# Designing a minibinder for a DUF2141 protein

The target is a DUF2141 domain-containing protein from Alphaproteobacteria.

Target sequence: MIRALTLIAALALPTTSALAQSTHSLTVTFEPGRGGGAILMALHDGASYVGRSREPVRQARLDVVAGELSVVFEGLEAGEYGITAFHDVNGNGEMDTNPFGMPVEPYAFSNNAVGNMGPARWEQARFTVQGETTQTISIR

Starting binder: GGRVYVRVPAAGDEEDEDGDVTTYEYDPEDDPAFQRAMRRFFAMMRLWRALAEGAPPEEIREAYEEFLEAFQ

Predicted starting complex, target first:
Amino acid sequence: MIRALTLIAALALPTTSALAQSTHSLTVTFEPGRGGGAILMALHDGASYVGRSREPVRQARLDVVAGELSVVFEGLEAGEYGITAFHDVNGNGEMDTNPFGMPVEPYAFSNNAVGNMGPARWEQARFTVQGETTQTISIR
Amino acid sequence: GGRVYVRVPAAGDEEDEDGDVTTYEYDPEDDPAFQRAMRRFFAMMRLWRALAEGAPPEEIREAYEEFLEAFQ
């Protein structure tokens, strides 16, 4: 008896995402300028990005020694976000400083934004997450 | 915490066209050193921004106190 598992695998008609719940995702890929250590990053909403809230939306640590350069955040609400990151090159969990007390480890922001005499402003770093969203960030 | 999926390029002995990516789940809540490093990073960025943007003196002082606390 041939009970067909009739593989009607479905013509995957492009029934879009109408069934998708309202969650969205973000893939962040880092391009480090140095080997070693780990990249530490936070995904912020506007309040967290500017320091009015201490609660980032998500955080991650990527072990550069192990080749971890991309991270995926699922279950995001659609909206505007910003990313801050630094590269703990020595892997010691501490931010190294020069003799003047200024950080010497690489840091970066979403959109590869560059600040003017300060951290990148929210308006430069913000981006929209909707659907499957990506950010590629150079951190030198 | 939230769930985070990290991707790792596969070792290059055999190439897979589907992408040599290993994915695993990571939970930063279980990493106290990570949490300390992130608190320090947040505090430093907040202070740096307040100074660079000329925030009111009270806001700068609050940011500085938070910075000192994070680096104890």

Every structure and binding outcome here is predicted, and none has been measured.

## The first strand and first helix

What happens with Tyr5Phe in the binder's first strand, plus Ala37Gln and Phe42Lys in its first helix? The variant ranks worse. Phe5 keeps tyrosine's contacts, and Gln37 and Lys42 add hydrogen bonds, but binder residues 6 and 8 slip off target Glu68. The strand's shift may outweigh the gains.

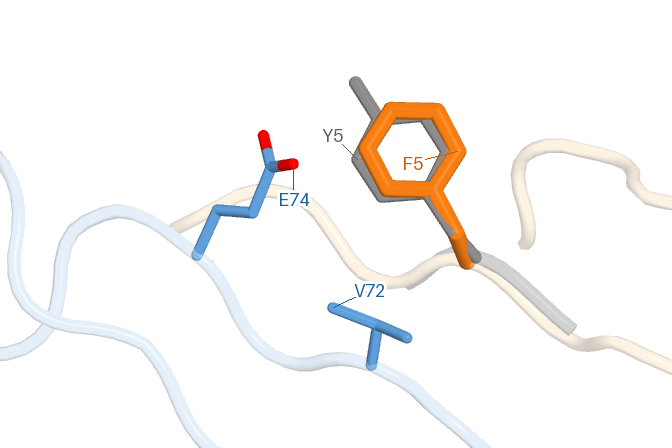
Tyr5Phe beside target Val72 and Glu74, with the old side chain gray, the new one orange and target residues blue. Only one of the repeated predictions is pictured each time, with dashes for its possible hydrogen bonds; the description keeps to bonds found in a majority of the models.

How does the strand mutation Arg3Lys fare with the helix mutations Arg40Lys and Glu53Tyr? The ranking is about the same. Lys40 gains a salt bridge to target Glu94, while Tyr53 trades one with target Arg121 for packing and a hydrogen bond. The strand slips off Glu68 here too, so that slip alone need not be costly.

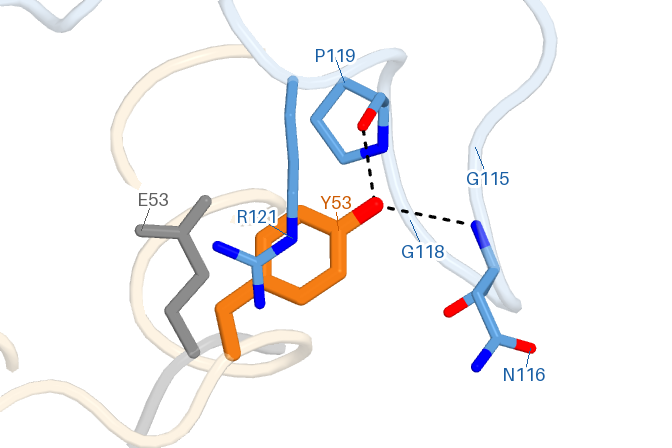
Glu53Tyr near target Gly118, Pro119 and Arg121.

What about Arg7Tyr in the strand, Tyr26Leu in a loop and Phe34Gln in the helix? By the model, this variant is less likely to bind. Tyr7 preserves arginine's contacts, but Leu26 loses most of tyrosine's packing on target Ala60 and Arg61, and Gln34 retains only Arg61. Thinning both contacts together may be the cost.

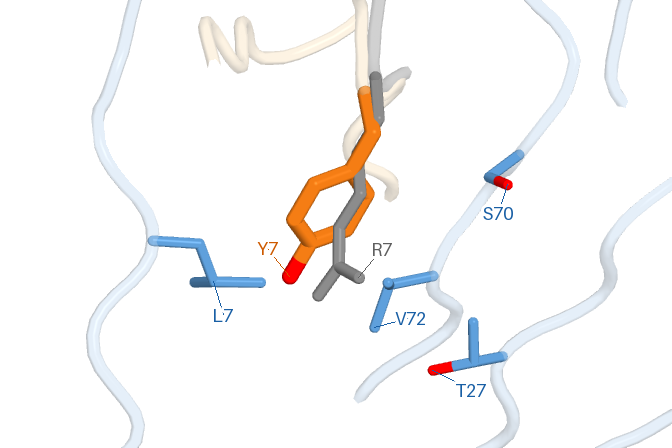
Arg7Tyr beside target Ser70 and Val72.

Where do Tyr5Gln, Phe34Val and Glu53Asp leave the design? It ranks worse. Gln5 keeps its backbone bond to target Val72 but lacks the ring that lay against Glu74. Val34 leaves target Leu40, Gln59 and Ala60, while Asp53 still pairs with Arg121. No single loss can be blamed.

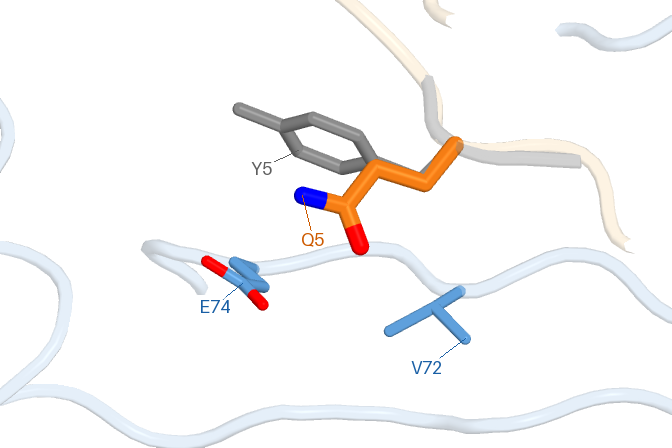
Tyr5Gln beside target Val72 and Glu74.

Suppose Arg7Gln joins the helix mutations Phe41Leu and Arg49Met? Binding becomes less likely, by the model. Gln7 holds the same contacts. Leu41 loses target Thr84 and Ala85, suggesting that it fills the site less well than a ring, and Met49 gives up a hydrogen bond to target Tyr49's backbone.

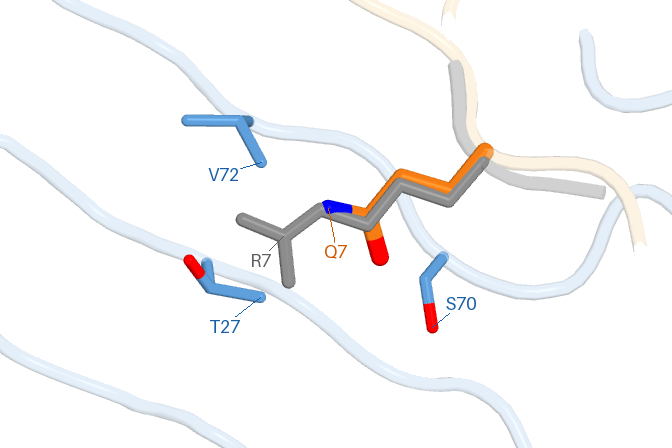
Arg7Gln beside target Ser70 and Val72.

## The helices and the strand edge

What follows from Asp31Ala in a loop, Arg40Trp in the first helix and Glu66Leu in the second? This variant ranks far worse, and the model cannot place it reliably. Asp31 and Arg40 only grazed the target, whereas Glu66 formed a salt bridge with target Arg54. Without a trustworthy structure, the cause stays open.

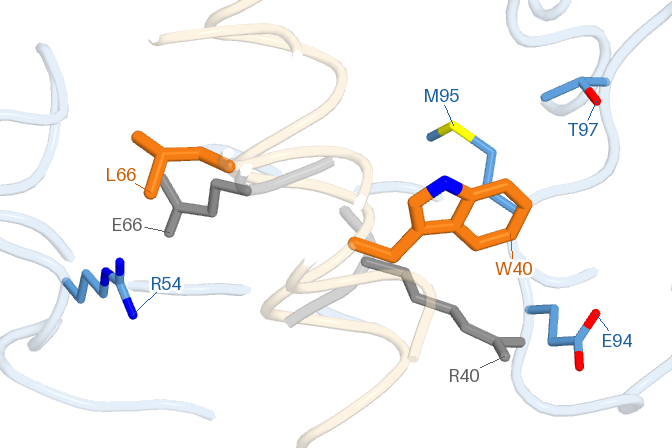
Arg40Trp and Glu66Leu, with target Arg54, Glu94 and Met95.

And if three strand valines change, through Val4Thr, Val6Ile and Val8Arg? The variant ranks better and becomes the running best. Thr4 still packs on target Phe73 and now hydrogen-bonds to Arg58. The longer Ile6 reaches target Val71, and Arg8 adds a salt bridge to its packing on Glu68. Each suits its neighbors, though they share the credit.

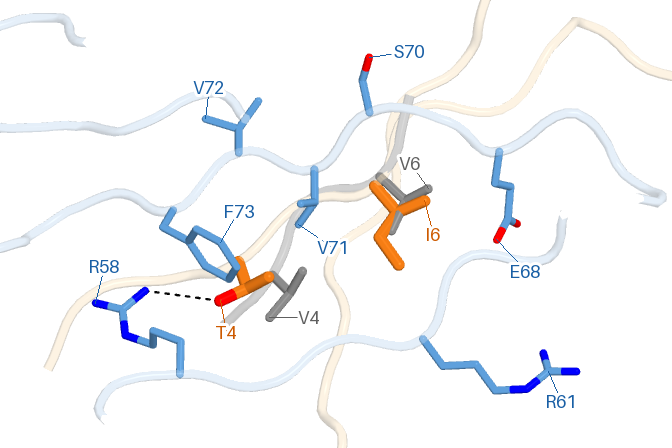
Val4Thr and Val6Ile, with target Arg58, Glu68, Val71 and Phe73.

With those three carried forward, how do Thr4Ser, Tyr26Trp and Arg40Tyr compare? They rank worse. Ser4 loses the hydrogen bond to target Arg58, Trp26 loses one to target Arg61's backbone, and Tyr40 replaces a salt bridge to target Glu94 with packing. Together, these polar losses plausibly explain the drop.

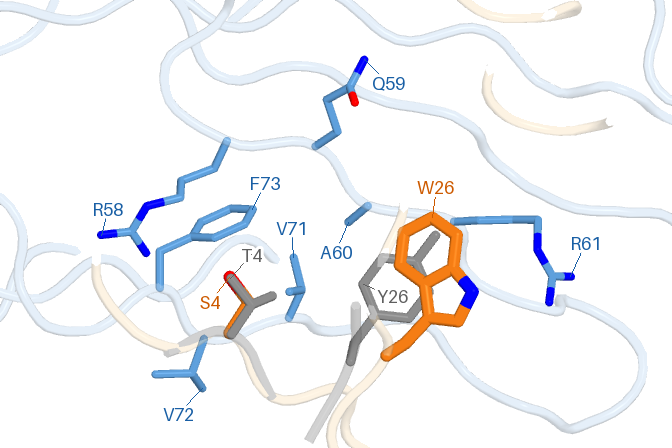
Thr4Ser and Tyr26Trp, with target Arg58, Ala60, Arg61 and Phe73.

What if three arginines turn hydrophobic, as Arg7Leu, Arg8Met and Arg49Ile? The model finds this variant far less likely to bind. Leu7 keeps the strand pairing, but uncharged Met8 leaves target Glu68 for Val65 and Leu69, and Thr4 loses its bond to target Arg58. Ile49 drops target Tyr49. Arg8's charge may have helped position the strand.

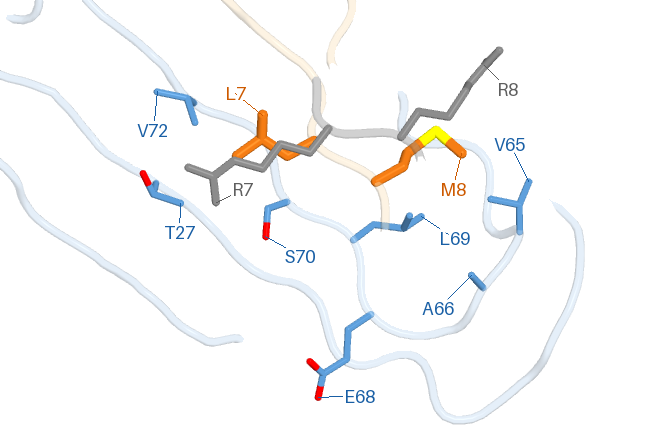
Arg7Leu and Arg8Met, with target Val65, Glu68, Leu69 and Ser70.

How does the binder respond to Ile6Thr, Phe42Val and Glu66Arg? It ranks far worse. Thr6 loses target Glu68 and Val71, and hydrogen bonds at the strand's start disappear. Val42 drops an already faint contact. Arg66 puts positive charge beside target Arg54, probably turning attraction into repulsion.

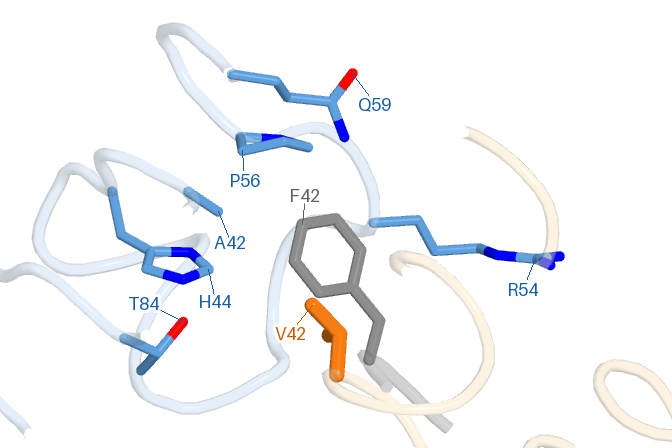
Phe42Val near target His44 and Arg54.

What comes of Phe34Ala, Phe42Ser and Arg46Tyr, all in the first helix? More likely to bind, by the model, this variant becomes the running best. Ala34 touches only target Arg61 and Ser42 has no stable partner, so neither ring is essential. Tyr46 removes a positive charge near target Arg54 and packs on Gly51, while binder Met38 and Phe41 extend their packing. Relieved repulsion and closer seating may outweigh the hydrogen bonds lost elsewhere.

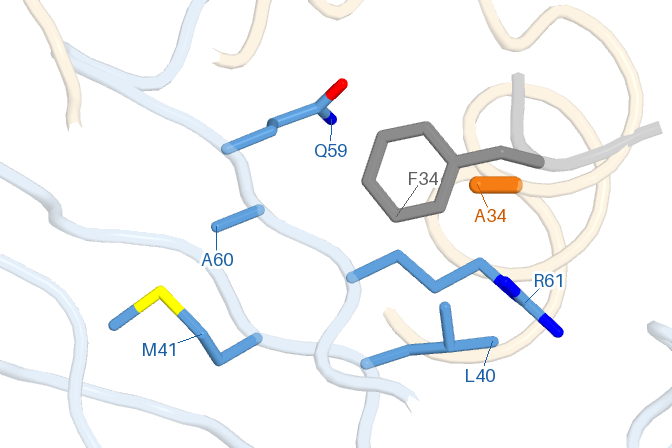
Phe34Ala near target Leu40, Gln59, Ala60 and Arg61.

## The rim of the interface

Building on that variant, what do the loop mutations Gly1Gln and Glu29Asp do alongside Glu53Asp? The ranking barely moves. Positions 1 and 29 have little or no target contact before or after, and the shorter Asp53 still forms the salt bridge with target Arg121.

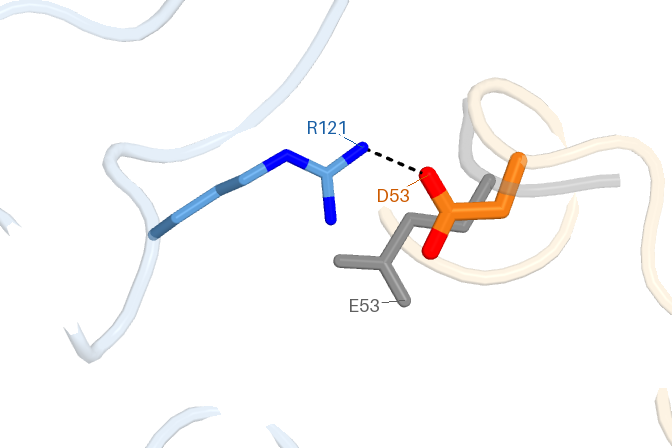
Glu53Asp beside target Arg121.

What if Gly1Gln and Glu53Asp come instead with Val21Tyr, in the second strand? The variant is about as likely to bind, by the model. Gln1 and Tyr21 make no lasting contact, and Asp53 keeps its bridge. Binder Glu66 loses its bridge to target Arg54, which suggests that pairing is dispensable.

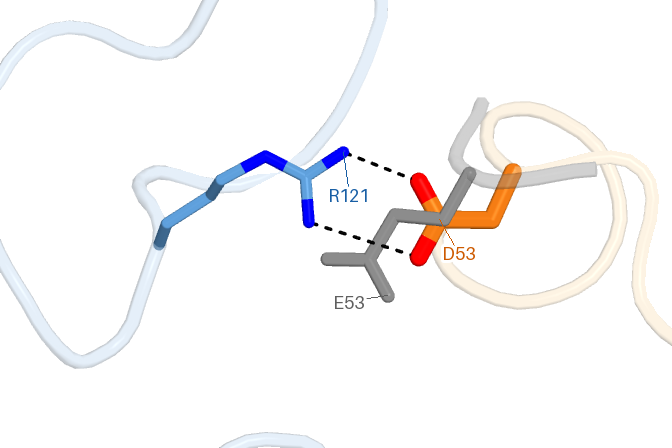
Glu53Asp with target Arg121.

How about Ala11Arg in a loop, Val21Tyr, and Gln35Ile in the first helix? This ranks level with the running best. Positions 11 and 21 stay clear of the target, and Ile35 merely brushes target Gln59, as glutamine did.

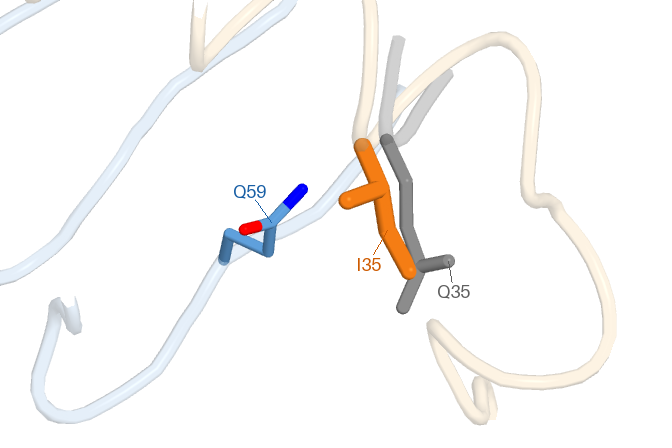
Gln35Ile near target Gln59.

Where does combining Gly1Gln, Val21Tyr and Gln35Ile lead? Again the ranking is essentially unchanged. Gln1 gives up a faint touch on target Arg58, and the other two have little to engage, so these side chains probably matter little.

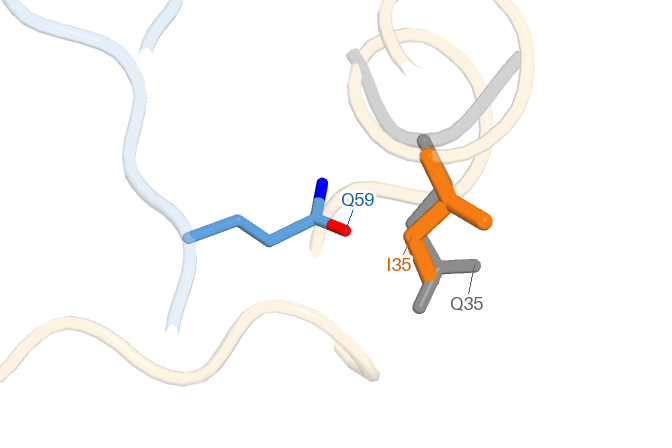
Gln35Ile alongside target Gln59.

## Position 6 and its companions

What results from Ile6Val with the loop mutations Gly2Ala and Asp20Gly? Predicted binding is about the same. Ala2 grazes the target as glycine did, and position 20 stays out of contact. Val6 loses target Val71 but keeps Glu68, so isoleucine's extra reach appears optional.

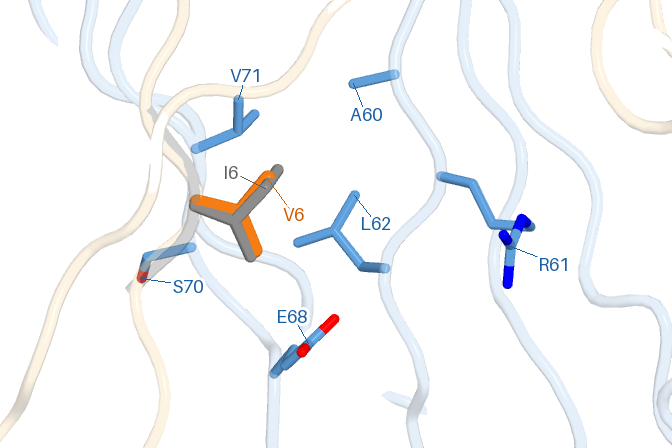
Ile6Val beside target Glu68 and Val71.

And what of Ile6Tyr, the loop mutation Pro28Thr and Phe41Trp? The variant ranks far worse. Trp41 keeps phenylalanine's partners and adds a hydrogen bond to target Thr84, but Tyr6 loses its contacts and Thr28 leaves target Gln59. The binder shifts and its strand loses hydrogen bonds, perhaps because the larger rings fit poorly.

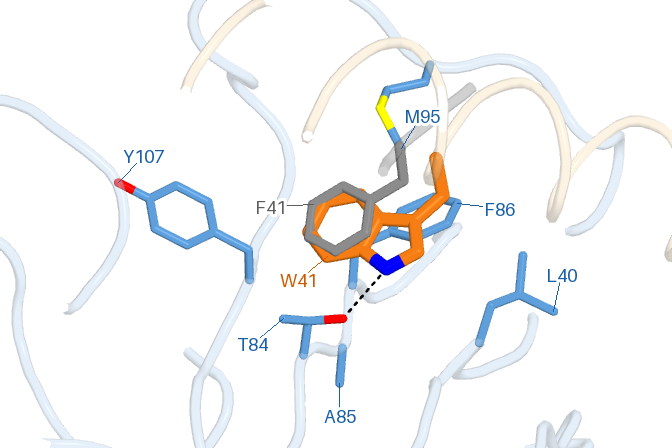
Phe41Trp among target Thr84, Phe86, Met95 and Tyr107.

## What the target wants

The best design carries Val4Thr, Val6Ile, Val8Arg, Phe34Ala, Phe42Ser and Arg46Tyr. It ranks far better than the start, with a confidently predicted interface.

Final binder: GGRTYIRRPAAGDEEDEDGDVTTYEYDPEDDPAAQRAMRRFSAMMYLWRALAEGAPPEEIREAYEEFLEAFQ

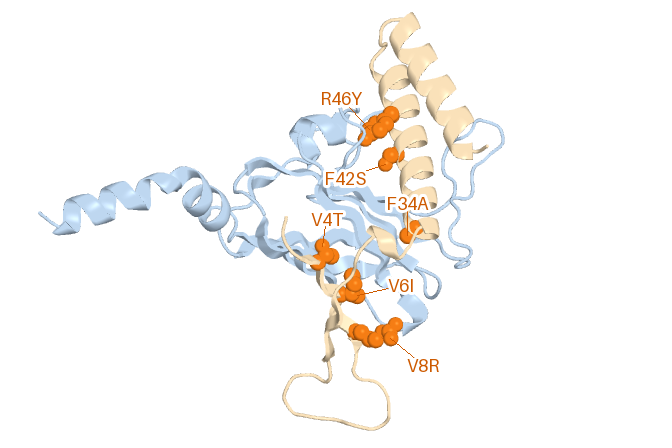
The final complex, with the target pale blue, the binder pale orange and side chains changed from the start as orange spheres.

The predictions favor a binder strand whose residues 3, 5 and 7 pair backbones with target Glu74, Val72 and Ser70. Along it, they favor threonine at 4 for target Arg58, isoleucine or valine at 6, and arginine at 8 for target Glu68.

They also favor a hydrophobic helix face, with Phe41 against target Phe86, Met95 and Tyr107. Binder Met38, Met44, Met45 and Trp48 pack extensively too, though none was varied. Tyr26 covers target Ala60 and Arg61, and Arg49 rests on target Val50 and Pro119. Positions 34 and 42 can be small when accompanied by Tyr46, and either acid serves at 53.

The predictions suggest avoiding positive charge near target Arg54, polar or bulky residues at binder position 6, and loss of Arg8's charge. Each lesson is an inference from mutations made in groups.